Target, the Co2+/Mg2+ efflux protein ApaG from a Saprospiraceae bacterium: MTSLTTKGVNVDIKVDFHTESDTDGRAGFIFIYHISIRNHNRFPVQLLSRHWRIFDSNGEVRYVDGEGVVGLQPIIEPDQIFDYSSFCNLSTELGTMSGTYTLENLHSGNLFEVDIPTFELATPAIMN

Starting nanobody (VHH): EVQLVESGGGLVQAGGSLRLSCVASGISIAHSLLAWYRQPPGNERDWVATILGDETLYADSVKGRFTVSRDNAKNTLYLQMNSLEPEDTATYYCWDFNRKIWGQGTLVTVSS

Modelled complex:
């Protein structure tokens, strides 16, 4: 479990290995990550976009940018939590993810970034 | 309270088709990471397919034969099963990865 608070917004991450999948004769390793976002500010925030950096231990790096998460731009009221789950495909059994969320302070209209702490994607086999 | 209810199972001959449904309450199908699993008689549950939004993943044993889809207006997840084989005989479950909730299952029997 990995956790980080940026500007009053806590990001808490848990990761599970889901399955190995074969795509066109190439191994794929599917990891599921569970993210909890808690707003400790006194103002509501809206999650507008995400930016991911995905490192695969074969040396490959890729980036994912998109609006919202899981098809939503959730508004998170003071002291509320928004939970979601998603997945990441690696070519190897080991890698990392990190990134940022861009949020809006709905009282001020100001945008700010919240860090997603680096977390490891690893199969049970290599954690031996 | 979150609930997942599977239906649509039954007896079908090899080579046939069947569509399973999983009706959800308390969560939104459109924004949830969901899966179909199956448990053959006397065996462990096996992963079948996963869906999040428009992204789908399939177990090798079902690729090209099974299709997962959803109807957001009915808050329902579907599993279309074509070219069924006796090895597909199992109780089929839907699963919510975030809430860690199973449905009650629906039995599919494929006769040769």
């Amino acid at each position: 479990m990995t956790s980080l608070t940026t500007k009053g917004v806590n990001v808490d991450i848990k990761v599970d290995f889901h399955t190995e999948s074969d795509t066109d004769g190439r191994a794929g390793f599917i990891f599921i990550y569970h993210i909890s976002i808690r707003n400790h500010n006194r103002f509501p925030v809206q999650l507008l976009s995400r930016h991911w950096r995905i490192f695969d231990s074969n040396g490959e790096v890729r980036y994912v940018d998109g609006e919202g998460v899981v098809g939503l731009q959730p508004i998170i009221e003071p002291d509320q939590i928004f939970d979601y789950s998603s997945f990441c495909n690696l070519s190897t059994e080991l890698g990392t993810m990190s990134g940022t969320y861009t949020l809006e302070n709905l009282h001020s209209g100001n945008l700010f970034e919240v860090d997603i702490p680096t977390f490891e994607l690893a199969t049970p086999a290599i954690m031996n | 309270e979150v609930q997942l209810v599977e239906s649509g199972g039954g007896l079908v001959q090899a080579g046939g088709s069947l569509r399973l449904s999983c009706v959800a309450s308390g969560i939104s199908i459109a924004h949830s990471l969901l899966a179909w699993y199956r448990q053959p008689p006397g065996n462990e549950r096996d992963w079948v397919a996963t869906i999040l939004g428009d992204e789908t993943l399939y177990a090798d044993s079902v690729k090209g034969r099974f299709t997962v889809s959803r109807d957001n207006a009915k808050n329902t997840l579907y599993l279309q099963m074509n070219s069924l084989e006796p090895e597909d005989t199992a109780t089929y479950y839907c699963w919510d990865f975030n809430r860690k909730i199973w449905g009650q299952g629906t039995l599919v029997t494929v006769s040769s």

The site is a stretch of the target's β-strands, where hydrophobic Ile30, Ile32 and Phe87 lie among polar residues such as His18, Ser85 and Ser86, together with the loop from Val70 to Leu72. The binder meets it with all three CDRs and two framework residues: Trp47 hydrogen-bonds to target His18, and Lys63 to the backbone of target Asp22. Numbering is sequential along each chain and follows no antibody scheme.

All structures, gains and losses described here are computed, not measured.

## Variant 1: position 57

According to the structural model, Leu57 to Ile greatly decreases binding. In the starting design, this CDR2 leucine rests against target Ile30 and Phe87, but the variant cannot be placed reliably. Since isoleucine is the same size and branches closer to the backbone, shape may matter here. The starting design remains the current lead.

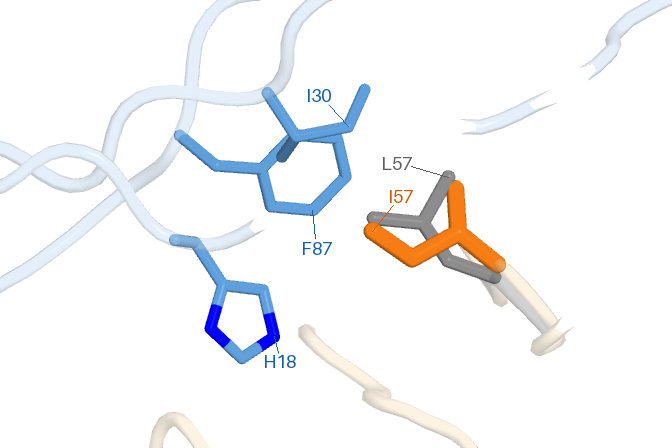
Leu57 to Ile, with the old side chain gray, the new one orange, and target His18, Ile30 and Phe87 blue. These views use one predicted model apiece and draw its polar contacts as dashes; only those that persist from model to model count as bonds in the text.

## Variant 2: positions 55 and 100

With Glu55 to Trp and Lys100 to Arg, predicted affinity increases. In CDR2, Glu55 touches only target Phe87, whereas the broad tryptophan ring also reaches Ile30, plausibly a better match for this hydrophobic patch. In CDR3, Arg100 forms a salt bridge with target Asp16, where lysine has no steady partner.

Binder Asn98 gains packing against target Ser85, while binder Leu33 and Leu57 lose touch with Phe87. Either mutation could account for the gain, and both enter the current lead.

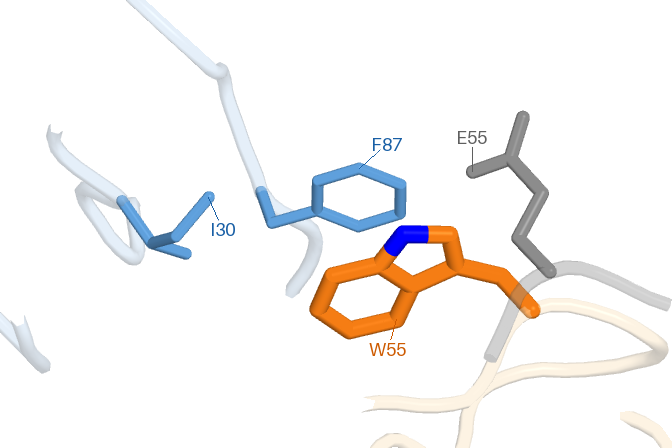
Glu55 to Trp beside target Ile30 and Phe87.

## Variant 3: positions 50 and 97

For Thr50 to Val with Phe97 to Ser, the prediction is a large setback. Valine lacks the hydroxyl of CDR2 Thr50, which hydrogen-bonds to target His18, and serine lacks the ring that CDR3 Phe97 lays against His18 and Ile32. Either loss could explain why no dependable complex emerges.

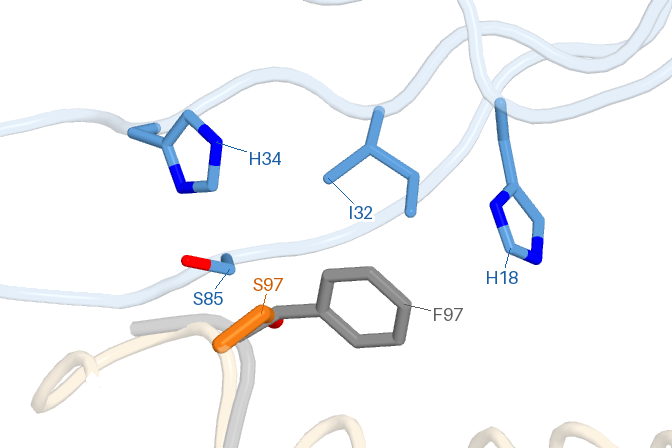
Phe97 to Ser, laid onto the earlier design's pose, with target His18, Ile32, His34 and Ser85.

## Variant 4: positions 50 and 57

Swapping Thr50 to Ser and Leu57 to Pro is expected to leave a much weaker binder. Serine keeps a hydroxyl but only grazes target His18, without the hydrogen bond. Proline gives up the leucine's contact with target Ile30 and may also distort the backbone. Elsewhere, binder Asn98 loses its packing against target Ser85.

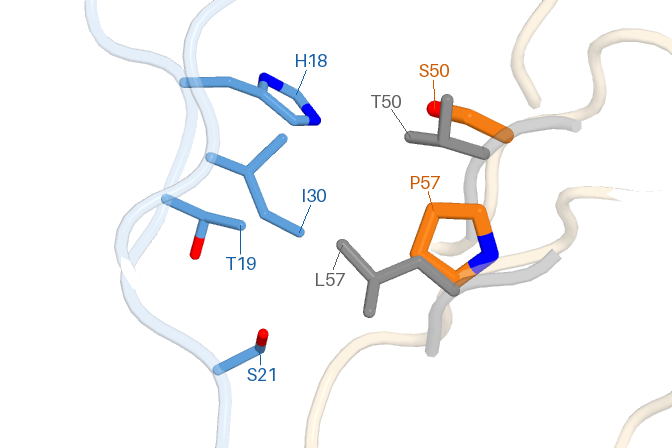
Leu57 to Pro and Thr50 to Ser near target His18, Thr19, Ser21 and Ile30.

## Variant 5: positions 31 and 55

Carrying His31 to Tyr and Trp55 to Met, the binder is predicted to attach far less firmly. His31 in CDR1 hydrogen-bonds to the backbone of target Val70 and sits against Gly71 and Leu72, while Trp55 covers target Ile30 and Phe87. Tyrosine may fit the loop poorly, or methionine may cover less of the patch, but the variant's placement is too uncertain to tell.

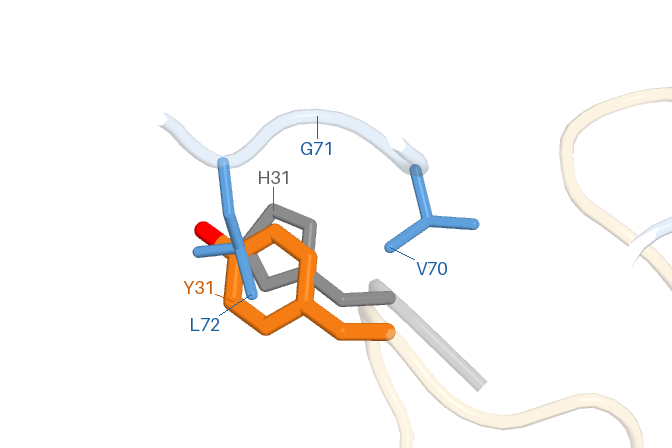
His31 to Tyr at target Val70, Gly71 and Leu72.

## Variant 6: positions 33 and 55

In the model, Leu33 to Ala with Trp55 to Glu sharply decreases binding. Leu33 in CDR1 contacts target Ile32, Ser85 and Ser86, a space alanine is probably too short to fill. Glutamate returns a charge to the position facing target Ile30 and Phe87. No convincing bound arrangement is found.

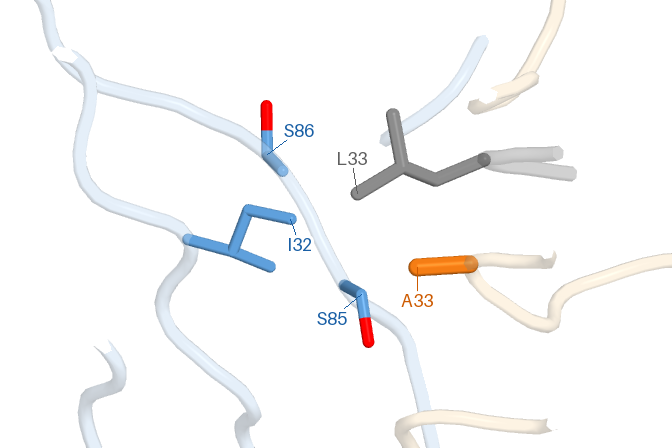
Leu33 to Ala facing target Ile32, Ser85 and Ser86.

## Variant 7: position 98

The Asn98 to Leu variant's computed affinity increases. Asn98 in CDR3 contacts target Asp83, Tyr84 and Ser85, with a hydrogen bond to Ser85. Leucine keeps only Asp83 and Tyr84, so the contacts alone do not explain the gain. One possibility is that the hydrogen bond does not repay the cost of stripping water from the asparagine amide. Leu98 joins the current lead.

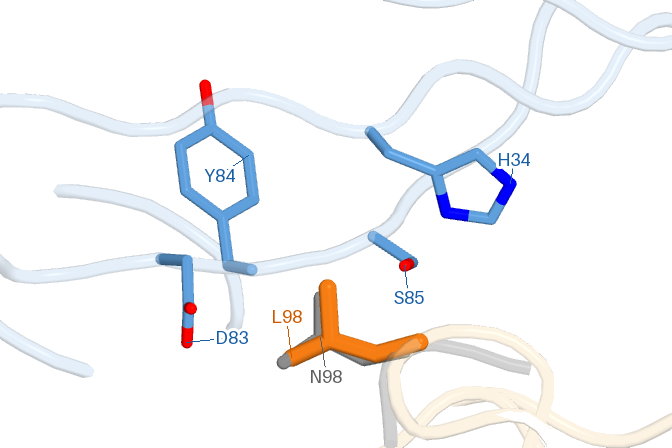
Asn98 to Leu with target His34, Asp83, Tyr84 and Ser85.

## Variant 8: positions 52 and 97

Leu52 to Pro with Phe97 to Tyr amounts to a major predicted setback. Leu52 in CDR2 nestles against target Val70, Ser86 and Phe87, and Phe97 against target His18 and Ile32. Proline may reshape CDR2, and the tyrosine hydroxyl may be hard to bury. Without a trustworthy model of this complex, neither idea can be checked.

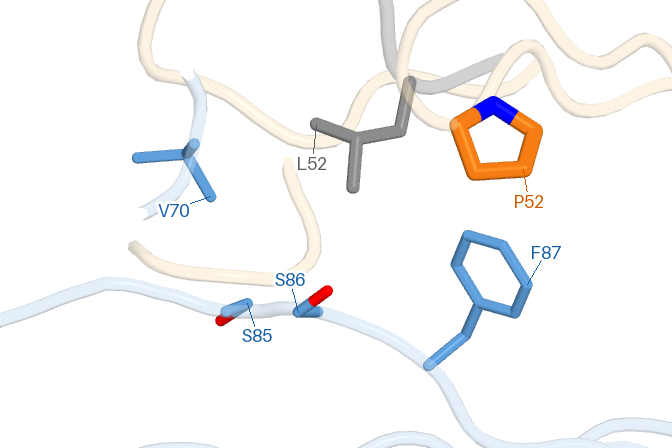
Leu52 to Pro, laid onto the earlier design's pose, with target Val70, Ser85, Ser86 and Phe87.

## Variant 9: positions 53 and 99

Changing Gly53 to Leu and Arg99 to His is predicted to give a stronger binder. Gly53 in CDR2 makes no lasting contact, while leucine reaches target Val70. Binder Leu57 also picks up target Ser21. Neither residue at CDR3 position 99 steadily touches the target. The new hydrophobic contact is a plausible cause, though an indirect effect of His99 cannot be excluded. Both mutations pass into the current lead.

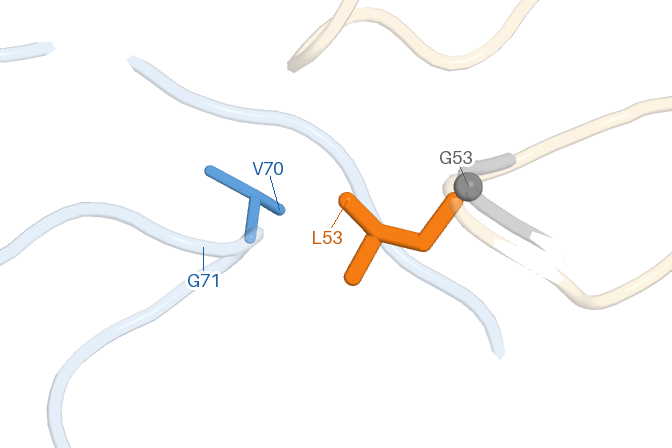
Gly53 to Leu beside target Val70 and Gly71.

## Variant 10: positions 33 and 53

With Leu33 to Ile and Leu53 to His, the binder is expected to hold much less firmly. Ile33 keeps the leucine's partners, and His53 keeps target Val70 while adding Phe87 and a hydrogen bond to Ser86. Binder Thr50 and Trp55 gain packing against target His18 and Asn89, respectively. However, binder Leu52 trades target Val70 and Ser86 for Ile32, and Leu57 loses target Ser21. This rearrangement may cost more than the new contacts return.

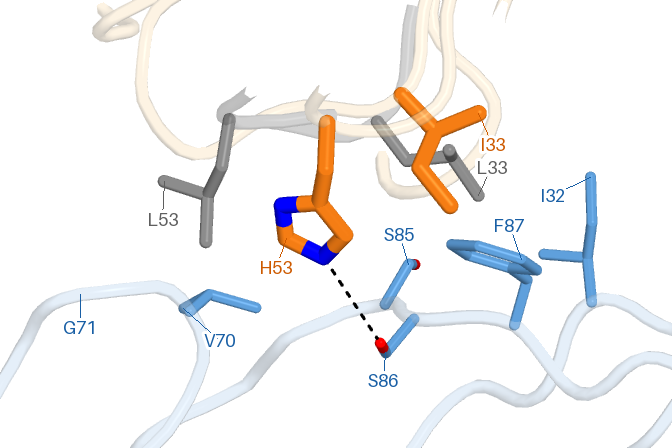
Leu33 to Ile and Leu53 to His among target Ile32, Val70, Ser86 and Phe87.

## Variant 11: positions 33 and 55

The model has Leu33 to Ile with Trp55 to Phe greatly decreasing binding. Ile33 retains target Ile32 and Ser85 but loses Ser86, and the smaller ring at 55 retains target Phe87 but loses Ile30. Both mutations preserve hydrophobicity, which suggests that reach and shape matter too.

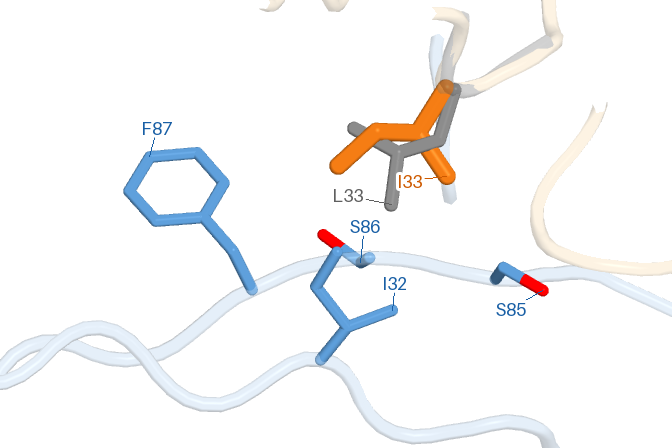
Leu33 to Ile with target Ile32, Ser85, Ser86 and Phe87.

## Variant 12: positions 53 and 97

With Leu53 to Val and Phe97 to Leu, predicted affinity falls steeply. Valine still touches target Val70. Leu97 keeps target Ile32 but loses His18, which may favor an aromatic neighbor, and binder Leu33 slips off target Ser86. The effects of the two mutations cannot be separated.

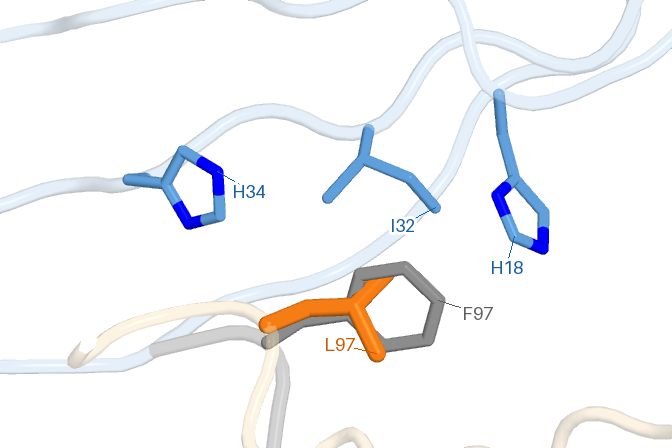
Phe97 to Leu near target His18, Ile32 and His34.

## Variant 13: positions 52 and 53

For Leu52 to Pro with Leu53 to Phe, the computed result is a severe setback. Both leucines touch target Val70 in the current lead, and Leu52 also meets Ser86 and Phe87. As in variant 8, the binder finds no well-defined position. The shared proline is a suspect, although it is never tested alone.

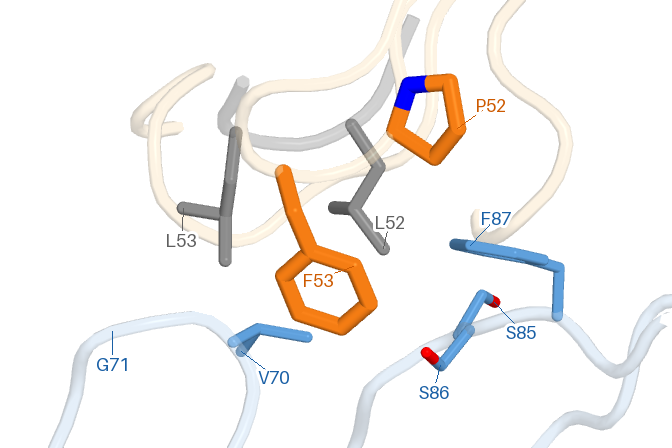
Leu52 to Pro and Leu53 to Phe, laid onto the earlier design's pose, with target Val70, Gly71, Ser86 and Phe87.

## Variant 14: positions 33 and 52

Swapping Leu33 to Ala and Leu52 to Phe leaves a far weaker binder in the model. The two leucines share target Ser86 and between them cover Ile32, Val70, Ser85 and Phe87. Enlarging one apparently does not make up for shrinking the other, though the predicted complex is too doubtful to show new contacts.

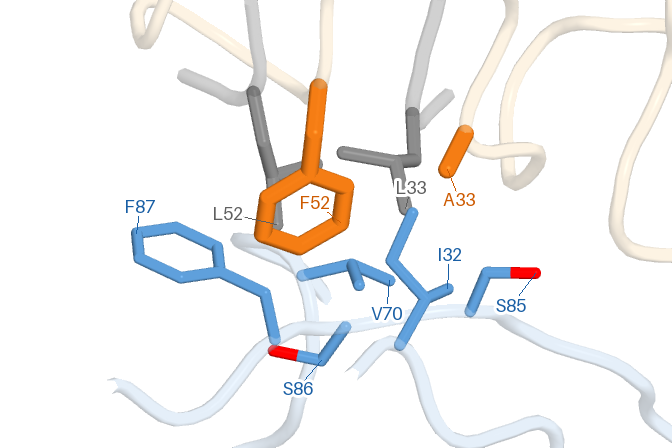
Leu52 to Phe and Leu33 to Ala with target Ile32, Val70, Ser85, Ser86 and Phe87.

## Variant 15: positions 33 and 52

Carrying Leu33 to Phe and Leu52 to Glu, the binder is predicted to attach much more loosely. Phe33 keeps the leucine's contacts and adds target Phe87. Glu52 hydrogen-bonds to target Ser86 but loses Val70 and Phe87. A carboxylate among hydrophobic residues is probably costly, and the larger ring may add strain.

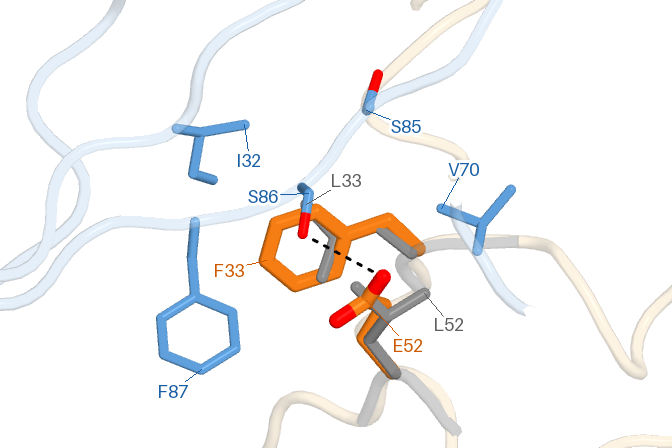
Leu33 to Phe and Leu52 to Glu with target Ile32, Val70, Ser85, Ser86 and Phe87.

## Variant 16: positions 31 and 53

According to the model, His31 to Val with Leu53 to Thr decreases binding. Val31 touches target Val70 and Leu72 but loses Gly71 and the backbone hydrogen bond, which its side chain cannot form. The shorter, more polar Thr53 only brushes Val70. Both changes plausibly loosen the hold on this loop.

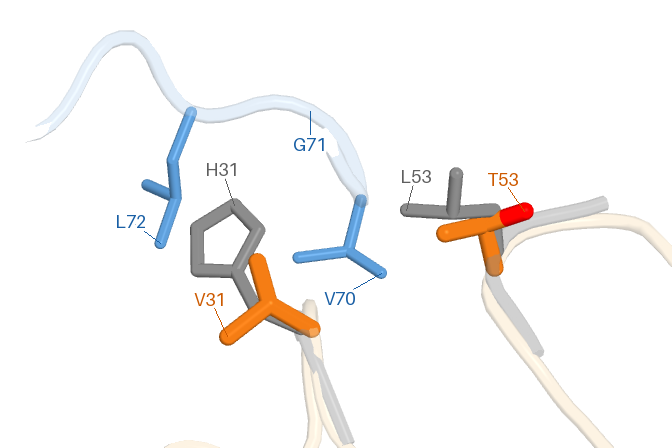
His31 to Val and Leu53 to Thr at target Val70, Gly71 and Leu72.

## The overall best

Variant 9 is the best design, with far better predicted binding than the start and a confidently modelled interface. It carries Gly53 to Leu, Glu55 to Trp, Asn98 to Leu, Arg99 to His and Lys100 to Arg.

Final sequence: EVQLVESGGGLVQAGGSLRLSCVASGISIAHSLLAWYRQPPGNERDWVATILLDWTLYADSVKGRFTVSRDNAKNTLYLQMNSLEPEDTATYYCWDFLHRIWGQGTLVTVSS

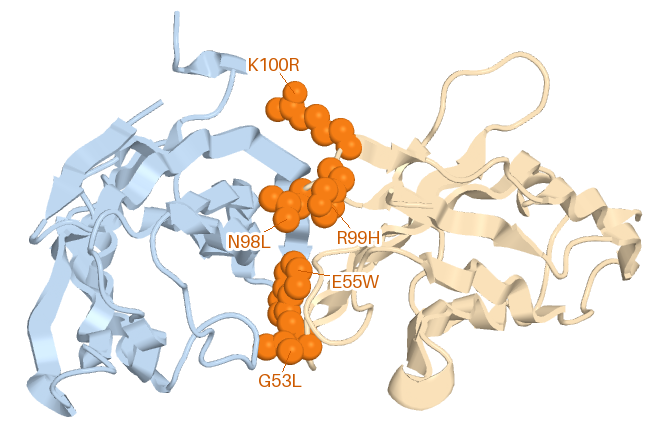
The final complex, with the target pale blue, the binder pale orange, and side chains that differ from the start as orange spheres.

## What this target wants

The predictions favor hydrophobic side chains of the right shape across the strands: binder Leu33 on target Ile32, Ser85 and Ser86, Leu52 on Val70, Ser86 and Phe87, Trp55 on Ile30 and Phe87, and Phe97 on His18 and Ile32. Binder Leu53 adds cover at target Val70, and Leu57 ends up against target Ser21. Binder Leu98, beside target Asp83 and Tyr84, is the only gain traced to a single mutation.

The favored designs also keep their hydrogen bonds: binder His31 and Lys63 to the target backbone, and binder Trp47 and Thr50 to target His18. The Arg100 salt bridge is not among the final contacts, so its value is less certain.

The predictions disfavor isoleucine at binder position 57. On the evidence of paired mutations, they also argue against proline in CDR2, a charge at 52, smaller side chains at 55 or 97, and replacing His31, Leu33, Thr50 or Leu53. An added hydrogen bond to target Ser86 does not rescue predicted binding when the surrounding hydrophobic packing is disturbed.